# Reading a nanobody interface on chalcone–flavanone isomerase

The surface this nanobody covers on chalcone–flavanone isomerase from *Saussurea medusa* spans strands, helices and loops, and mixes hydrophobic side chains with polar and charged ones. Every structure described here, and every gain, loss or lack of change, is a computational estimate rather than a measurement.

Target sequence: MAPPPSSTSIQVESIVFPPSVKPPGATTTLFLGGAGVRGMEIQGNFVKFTGIGVYLEDKAIPSLAVKWKGKTAAELTDSVQFYRDIVTGPFEKFSQVTMILPLTGKQYSEKVSEMCIGVWKAQGTYTDADTATIEKFLEVFKDENFLPGSSILFTTSPTGSLTISFSKDGNIPEAATVVLENRKLAQTVIESVIGEHGVSPEAKQSLASRLSDFMTQFDEKATANVESQIGL

Starting binder: QVQLVESGGGLVQAGGSLRLSCAASGFTDSFYLMAWFRRAPGKEREFVAYIPFGGGYTEYTDSVKGRFTISRDHAKNTVSLQMNSLRPEDTAVYYCAKAEIDFGRATIYWGQGTRVTVSA

Predicted starting complex, target first:
């Protein structure tokens, strides 16, 4: 038995992120890597916009442990490369963005699209295919209206697919709204949360702390499995 | 260019009411919050209330909950603050603000303020 991480739920404001989910576009159950608020300090008042949960496939743990096992949560939090290895890693990822403040799909998708295009142009990687993908992305959101407690759901495959789903009530739907085949978009969406300039420092710190612990637990369980297999 | 113009301030007795209004121009399609802040004599500017562009959700500082109501009039592109059950400690210059949110950054635009004086 290759047991999954012993993940626990996280509460962000009134939002509860369960310890595991199987969202549309995932091939297996994903564990809660971390969660946090997206917000910012505005003139002495910390305004909270969303709660964000980041889920990973179980094999993220052995994959990351090759390089990152033994690092403290503080060392991981401070490492740009640690989060880059999560973003580009050969495992499934899922981001649940749950509204604290209401938002229209037009407002959300236009800002995400502007950010993506800006990043890709600065990198010199923006192409005509990316334009077509952004148009599809905008179309998916154009008539949506996200009330508090509703969610935008992003599942990222290691093969470069982004599966987008919506939830009006926090329940994970069975069917996706759309699947977009664009590795840059899939990676940029999750990098906007946990990357160097990610919008949720709390989620980043949560990931670092929990993944540090999970990498330790994996070693202990792997040692126990070897002993069981050889009849000790 | 964003411009914010407050009106509706004045002198009122404790227990009375006032309605502040903020006319906004230079609108963008960005996600933003409209807010009221206030500065009492000798104090720092403090948050009072905000309402997002989409409306529906509102947030208030504890000292004004149940007495003040922030609202939007989409047709007139205005934000209002209905202030009921006023107390002398509500005496302040009230500022309208627009906070534009752009992925990890907020840009704040301020009005010039409108004075509210609540007499005992």
């Amino acid at each position: 038995m290759a047991p999954p991480p012993s993940s626990t739920s996280i509460q962000v404001e009134s939002i509860v992120f369960p310890p595991s989910v199987k969202p549309p576009g995932a091939t297996t159950t994903l564990f809660l890597g971390g969660a946090g608020v997206r917000g910012m300090e505005i003139q002495g008042n910390f305004v909270k916009f969303t709660g964000i949960g980041v889920y990973l496939e179980d094999k993220a743990i052995p994959s990351l442990a090759v390089k990152w096992k033994g690092k403290t949560a503080a060392e991981l939090t401070d490492s740009v490369q640690f989060y880059r290895d999560i973003v580009t890693g050969p495992f499934e990822k899922f981001s649940q963005v749950t509204m604290i403040l209401p938002l229209t799909g037009k407002q959300y998708s236009e800002k995400v699209s502007e950010m993506c295009i800006g990043v890709w142009k600065a990198q010199g990687t923006y192409t005509d295919a990316d334009t077509a993908t952004i148009e599809k992305f905008l179309e998916v959101f154009k008539d949506e209206n996200f009330l508090p407690g509703s969610s935008i759901l992003f599942t990222t495959s290691p093969t470069g697919s982004l599966t987008i789903s919506f939830s009006k009530d926090g329940n994970i739907p069975e069917a996706a709204t759309v699947v977009l085949e664009n590795r840059k978009l899939a990676q940029t969406v999750i990098e906007s949360v946990i990357g160097e300039h990610g919008v949720s420092p709390e989620a980043k710190q949560s990931l670092a702390s929990r993944l540090s612990d999970f990498m330790t637990q994996f070693d202990e369980k792997a040692t126990a499995n070897v002993e069981s297999q050889i009849g000790l | 260019q964003v411009q914010l113009v407050e009106s509706g301030g004045g002198l009122v007795q404790a227990g009375g009411s006032l309605r502040l209004s903020c006319a906004a121009s230079g609108f963008t399609d960005s996600f933003y919050l409209m807010a009221w802040f206030r500065r009492a004599p000798g104090k720092e500017r403090e948050f009072v209330a905000y309402i997002p562009f989409g409306g529906g959700y509102t947030e208030y500082t504890d000292s004004v909950k149940g007495r003040f109501t922030i609202s939007r009039d989409h047709a007139k592109n205005t934000v209002s603050l209905q202030m009921n059950s006023l107390r002398p400690e509500d005496t302040a210059v009230y500022y309208c603000a627009k906070a534009e949110i752009d992925f990890g950054r907020a840009t704040i635009y301020w009005g010039q303020g409108t004075r509210v004086t609540v007499s005992a």

Residues are numbered sequentially along each chain, not by an antibody scheme. At the outset, the binder's loops CDR1 and CDR2 cover target V47, F49, L101 to L103 and Q107. CDR3 reaches from target M40 and I42 to K111, M115 and V199, while the framework meets target Q43 and N45. Each step mutates the binder and is compared with the parent sequence, the best design up to that point.

## Step 1: S to D at position 30, F to V at position 103

Does this variant still hold onto the target as well as before?

Prediction: no, it holds on less well. In the parent, binder F103 lies against target K111, V112, M115 and V199, while binder S30 only grazes target Q107. The variant cannot be placed reliably. Valine may be too short for that largely hydrophobic patch, although the two mutations are not tested separately. Neither is kept.

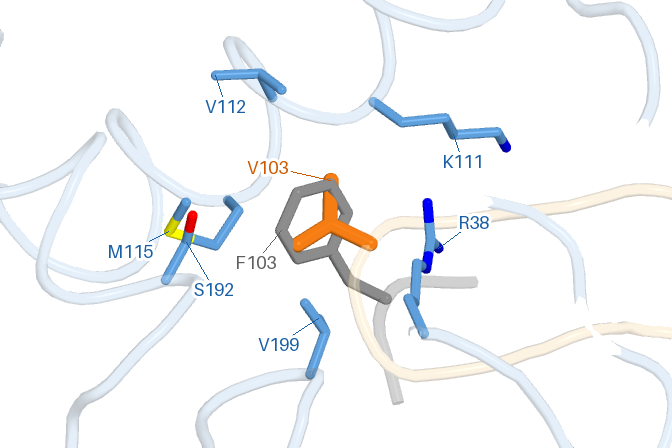
F to V at position 103, with the old side chain gray, the new one orange, and target residues including V112, M115 and V199 blue. Throughout, dashed lines are the polar contacts of just the one model drawn; the text goes by what most predictions agree on, which may be fewer bonds.

## Step 2: G to V at position 54, D to G at position 102

How would you characterise the effect of this pair on binding?

Prediction: favourable, as binding improves slightly. Binder G54 has no steady partner, whereas valine rests on target P102 and L103. Glycine at binder position 102 gives up a salt bridge to target K111 and merely brushes R38 and M40, but it also removes a negative charge near target E114. Either added packing or reduced repulsion could account for the gain. Both mutations enter the parent sequence.

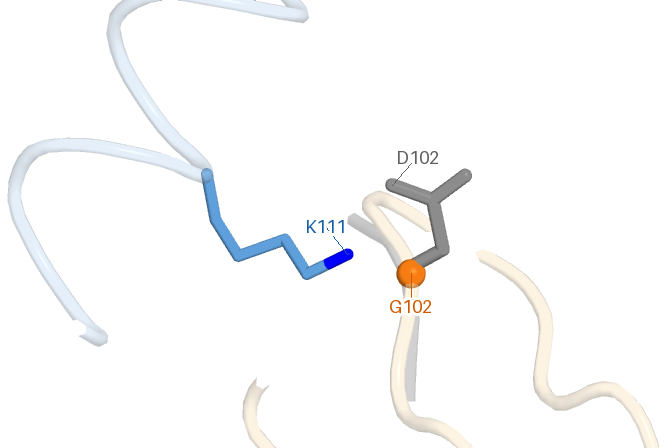
D to G at position 102, beside target K111.

## Step 3: F to S at position 53

Is binding weaker or stronger with serine here?

Prediction: stronger. The phenylalanine leans against target Q107, and the serine forms a hydrogen bond with it instead. A small hydroxyl plausibly suits this polar amide better than a large hydrophobic ring does. S53 is carried forward.

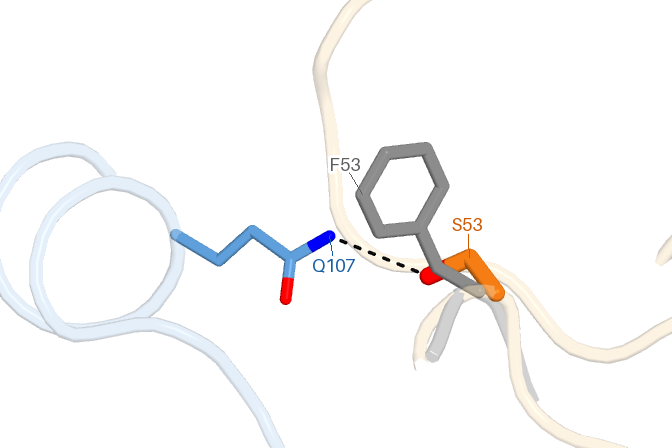
F to S at position 53, beside target Q107.

## Step 4: L to I at position 33

Does the isoleucine variant hold on as well as its parent?

Prediction: no, it probably holds on less well. Both isomers sit against target V47, so the contacts do not explain the difference. The binder keeps L33.

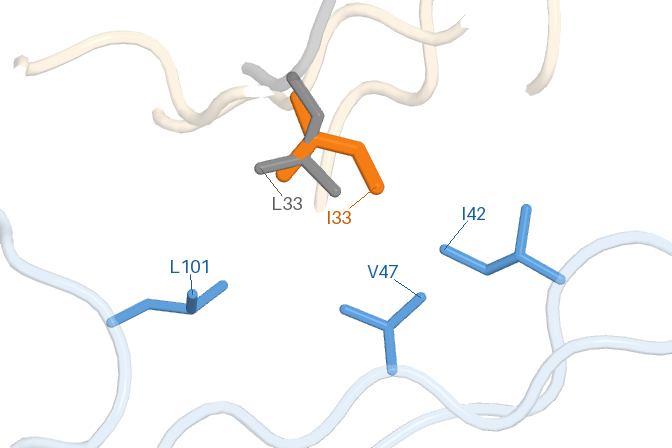
L to I at position 33, with target I42, V47 and L101.

## Step 5: Y to L at position 50

What effect does this mutation have on binding?

Prediction: neutral, with binding essentially unaltered. Tyrosine spans target V47 and L101, while leucine reaches only V47. Elsewhere, binder D29 meets target K106, binder S30 gains a backbone hydrogen bond with target Q107, and binder Y57 meets target I100. These additions may offset the loss. The parent sequence retains Y50.

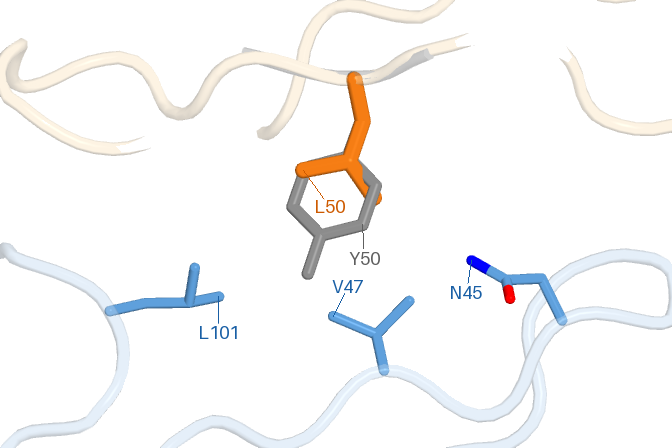
Y to L at position 50, with target N45, V47 and L101.

## Step 6: D to H at position 29

Weaker or stronger: the binder with histidine here?

Prediction: neither. Aspartate only skims target K106 and Q107, and histidine skims Q107 alone, which suggests that little depends on this side chain. Other contacts appear, from binder V54 to target T104 and from binder I101 and F103 to target K111, without a net benefit. D29 stays.

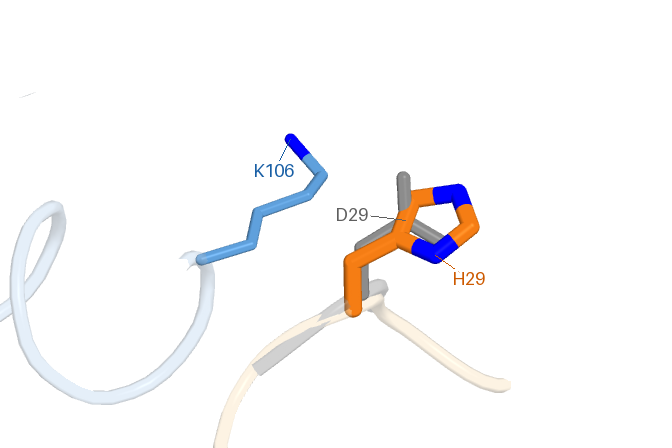
D to H at position 29, near target K106.

## Step 7: P to S at position 52, R to G at position 105

Does this double mutant keep its hold on the target?

Prediction: yes, about as well as before. Binder P52 nestles against target P102, which serine hardly reaches. Binder position 105 makes only glancing contact with target M40 in either form. The hydrogen bond from binder S53 to target Q107 disappears, as does the contact of binder Y57 with target L101, but binder D29 gains a backbone hydrogen bond with Q107, perhaps in compensation. Neither mutation is adopted.

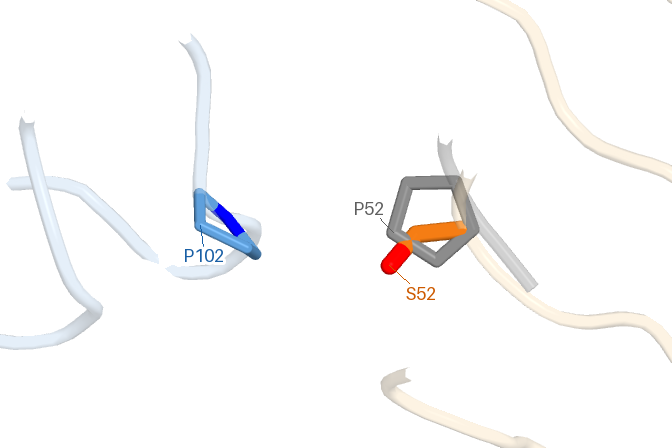
P to S at position 52, beside target P102.

## Step 8: F to R at position 31

How would you describe the effect of arginine here?

Prediction: unfavourable, and binding suffers greatly. Binder F31 sits among target F49, L103 and Q107, where a strand, a loop and a helix come together. With arginine, no dependable bound arrangement emerges. A flexible, charged side chain is presumably a poor substitute for a ring in this mostly nonpolar setting. F31 remains.

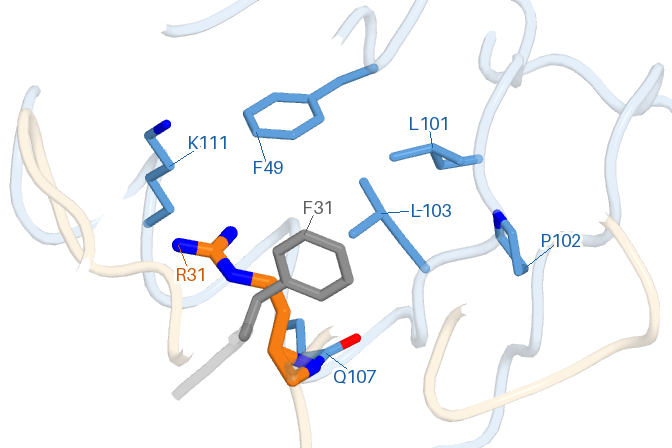
F to R at position 31, with target residues including F49, L103 and Q107.

## Step 9: V to N at position 54, A to V at position 106

Weaker or stronger with these two mutations?

Prediction: much weaker. Binder V54 contacts target P102 and L103. Asparagine keeps P102 and adds hydrogen bonds to its backbone and to target Q107, but loses L103, and binder Y57 also leaves P102. At binder position 106, both alanine and valine touch target I42.

The new hydrogen bonds may not repay the cost of stripping water from an amide, or the branched valine may fit awkwardly against I42. The pair leaves the cause open, and both mutations are dropped.

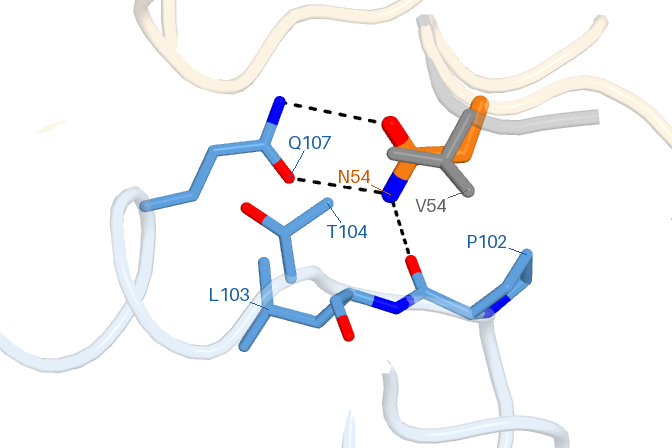
V to N at position 54, with target P102, L103, T104 and Q107.

## Step 10: S to W at position 30, G to H at position 104

Does the binder hold on as well with two larger side chains?

Prediction: yes, and even better. Binder S30 lightly touches target Q107 and K111, whereas tryptophan lies along K111 and E114 and makes a backbone hydrogen bond with Q107. Binder G104 just grazes target M40, whereas histidine settles against target H197. Both rings add contact, so this comparison alone cannot divide the credit. Both join the parent sequence.

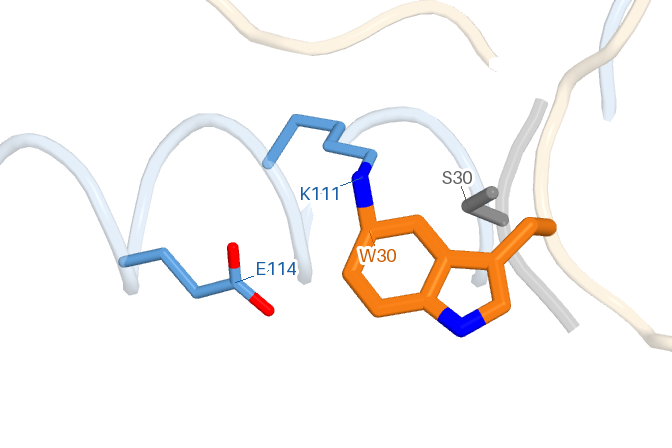
S to W at position 30, with target K111 and E114.

## Step 11: W to S at position 30

What does returning to serine do to binding?

Prediction: the effect is favourable, though slight. The ring's contacts with target K111 and E114 vanish, while the backbone hydrogen bond with Q107 persists. Laying tryptophan across these charged residues apparently brings no net advantage.

S30 is carried forward. The parent sequence now differs from the one chosen in step 3 only by binder H104, which ties the predicted gain to that histidine.

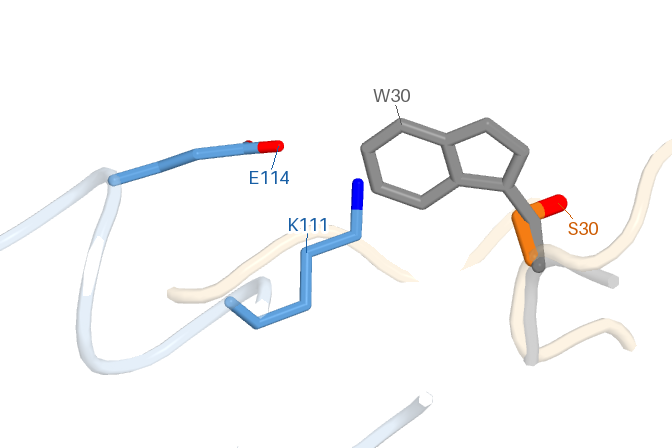
W to S at position 30, with target K111 and E114.

## Step 12: F to S at position 31, R to Y at position 105

Is this variant a weaker or a stronger binder?

Prediction: far weaker. In the parent, binder F31 contacts target F49, L101, L103 and Q107, while binder R105 scarcely reaches target M40. The variant's placement is too uncertain for its contacts to be read. Given step 8, losing the ring at 31 is the likelier cause, though the tyrosine may contribute. The parent sequence is unchanged.

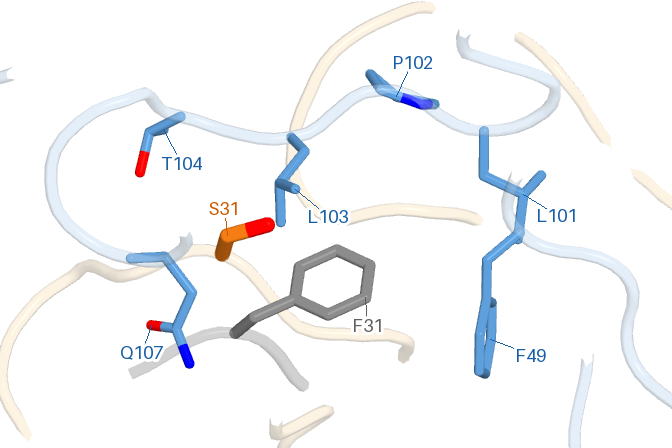
F to S at position 31, with target residues including F49, L101, L103 and Q107.

## Step 13: S to D at position 30, A to P at position 106

Does this variant hold onto the target as well as before?

Prediction: yes, about equally well. Binder position 30 trades its backbone hydrogen bond with target Q107 for packing and a salt bridge with K111. The aspartate also sits near target E110, so attraction and repulsion may cancel. Proline at binder position 106 rests on target I42, as alanine does. Neither mutation is kept.

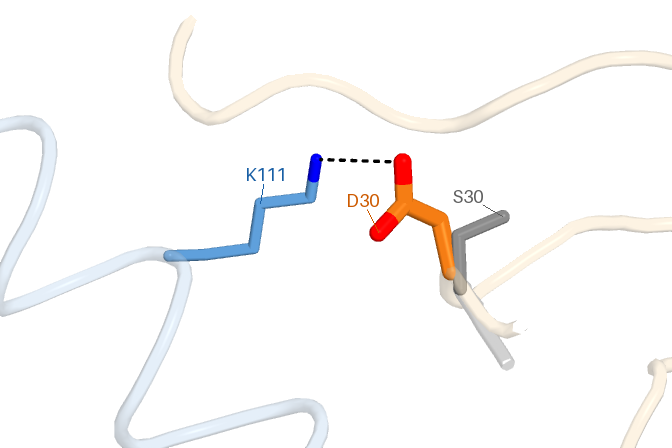
S to D at position 30, beside target K111.

## Step 14: F to Q at position 103, A to M at position 106

How would you characterise the effect of these mutations together?

Prediction: unfavourable, with a large loss of binding. Binder F103 contacts target V112, M115, S192 and V199 and has a backbone hydrogen bond with R38. Glutamine retains only M115 and V199. Methionine at binder position 106 extends beyond target I42 to M40, V47 and F49.

Meanwhile, binder F31 loses target F49 and L101, and binder V54 loses target P102. Binder D29 gains a salt bridge to target K111, and binder S30 and F37 gain packing against target Q107 and I42 respectively. The missing ring, crowding by methionine, or both may outweigh these additions. Both mutations are set aside.

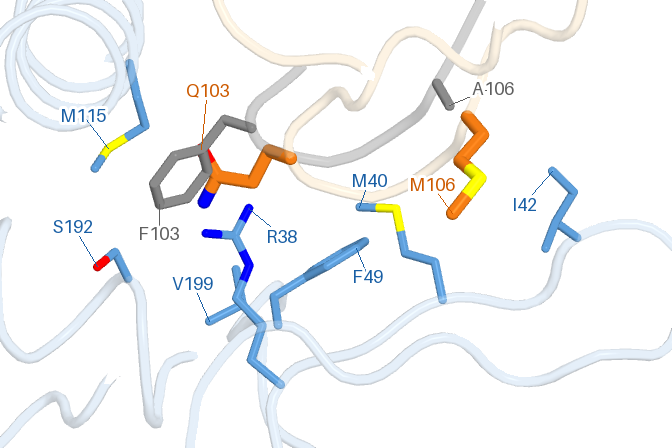
F to Q at position 103 and A to M at position 106, with target residues including I42, F49, M115 and V199.

## What the target asks of a binder

The best design overall comes from step 11 and is predicted to bind far better than the start. It carries F to S at position 53, G to V at position 54, D to G at position 102 and G to H at position 104.

Final binder: QVQLVESGGGLVQAGGSLRLSCAASGFTDSFYLMAWFRRAPGKEREFVAYIPSVGGYTEYTDSVKGRFTISRDHAKNTVSLQMNSLRPEDTAVYYCAKAEIGFHRATIYWGQGTRVTVSA

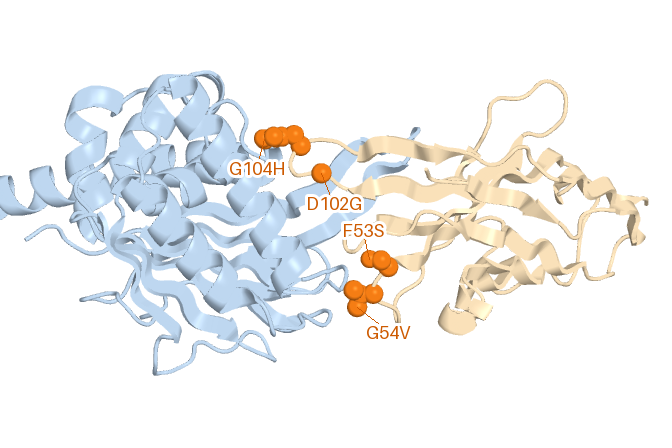
The final complex, with the target pale blue, the binder pale orange and the side chains that differ from the start as orange spheres.

The predictions favour two aromatic anchors: binder F31 against target F49, L101 and L103, and binder F103 against target V112, M115 and V199. Every variant lacking either fares worse, although only F31 is mutated alone. Around them, the predictions favour a small hydrogen-bonding residue at 53 facing target Q107, histidine at 104 facing target H197, and probably leucine over isoleucine at 33. Valine at 54 and glycine at 102 help slightly as a pair.

Binder positions 29, 30, 50 and 52 appear more tolerant. Alanine or proline is accommodated at 106, while the pairs containing valine or methionine there fare badly. Above all, the predictions argue against trading the anchoring rings for smaller, polar or charged side chains, and against assuming that an extra hydrogen bond or salt bridge repays lost hydrophobic packing.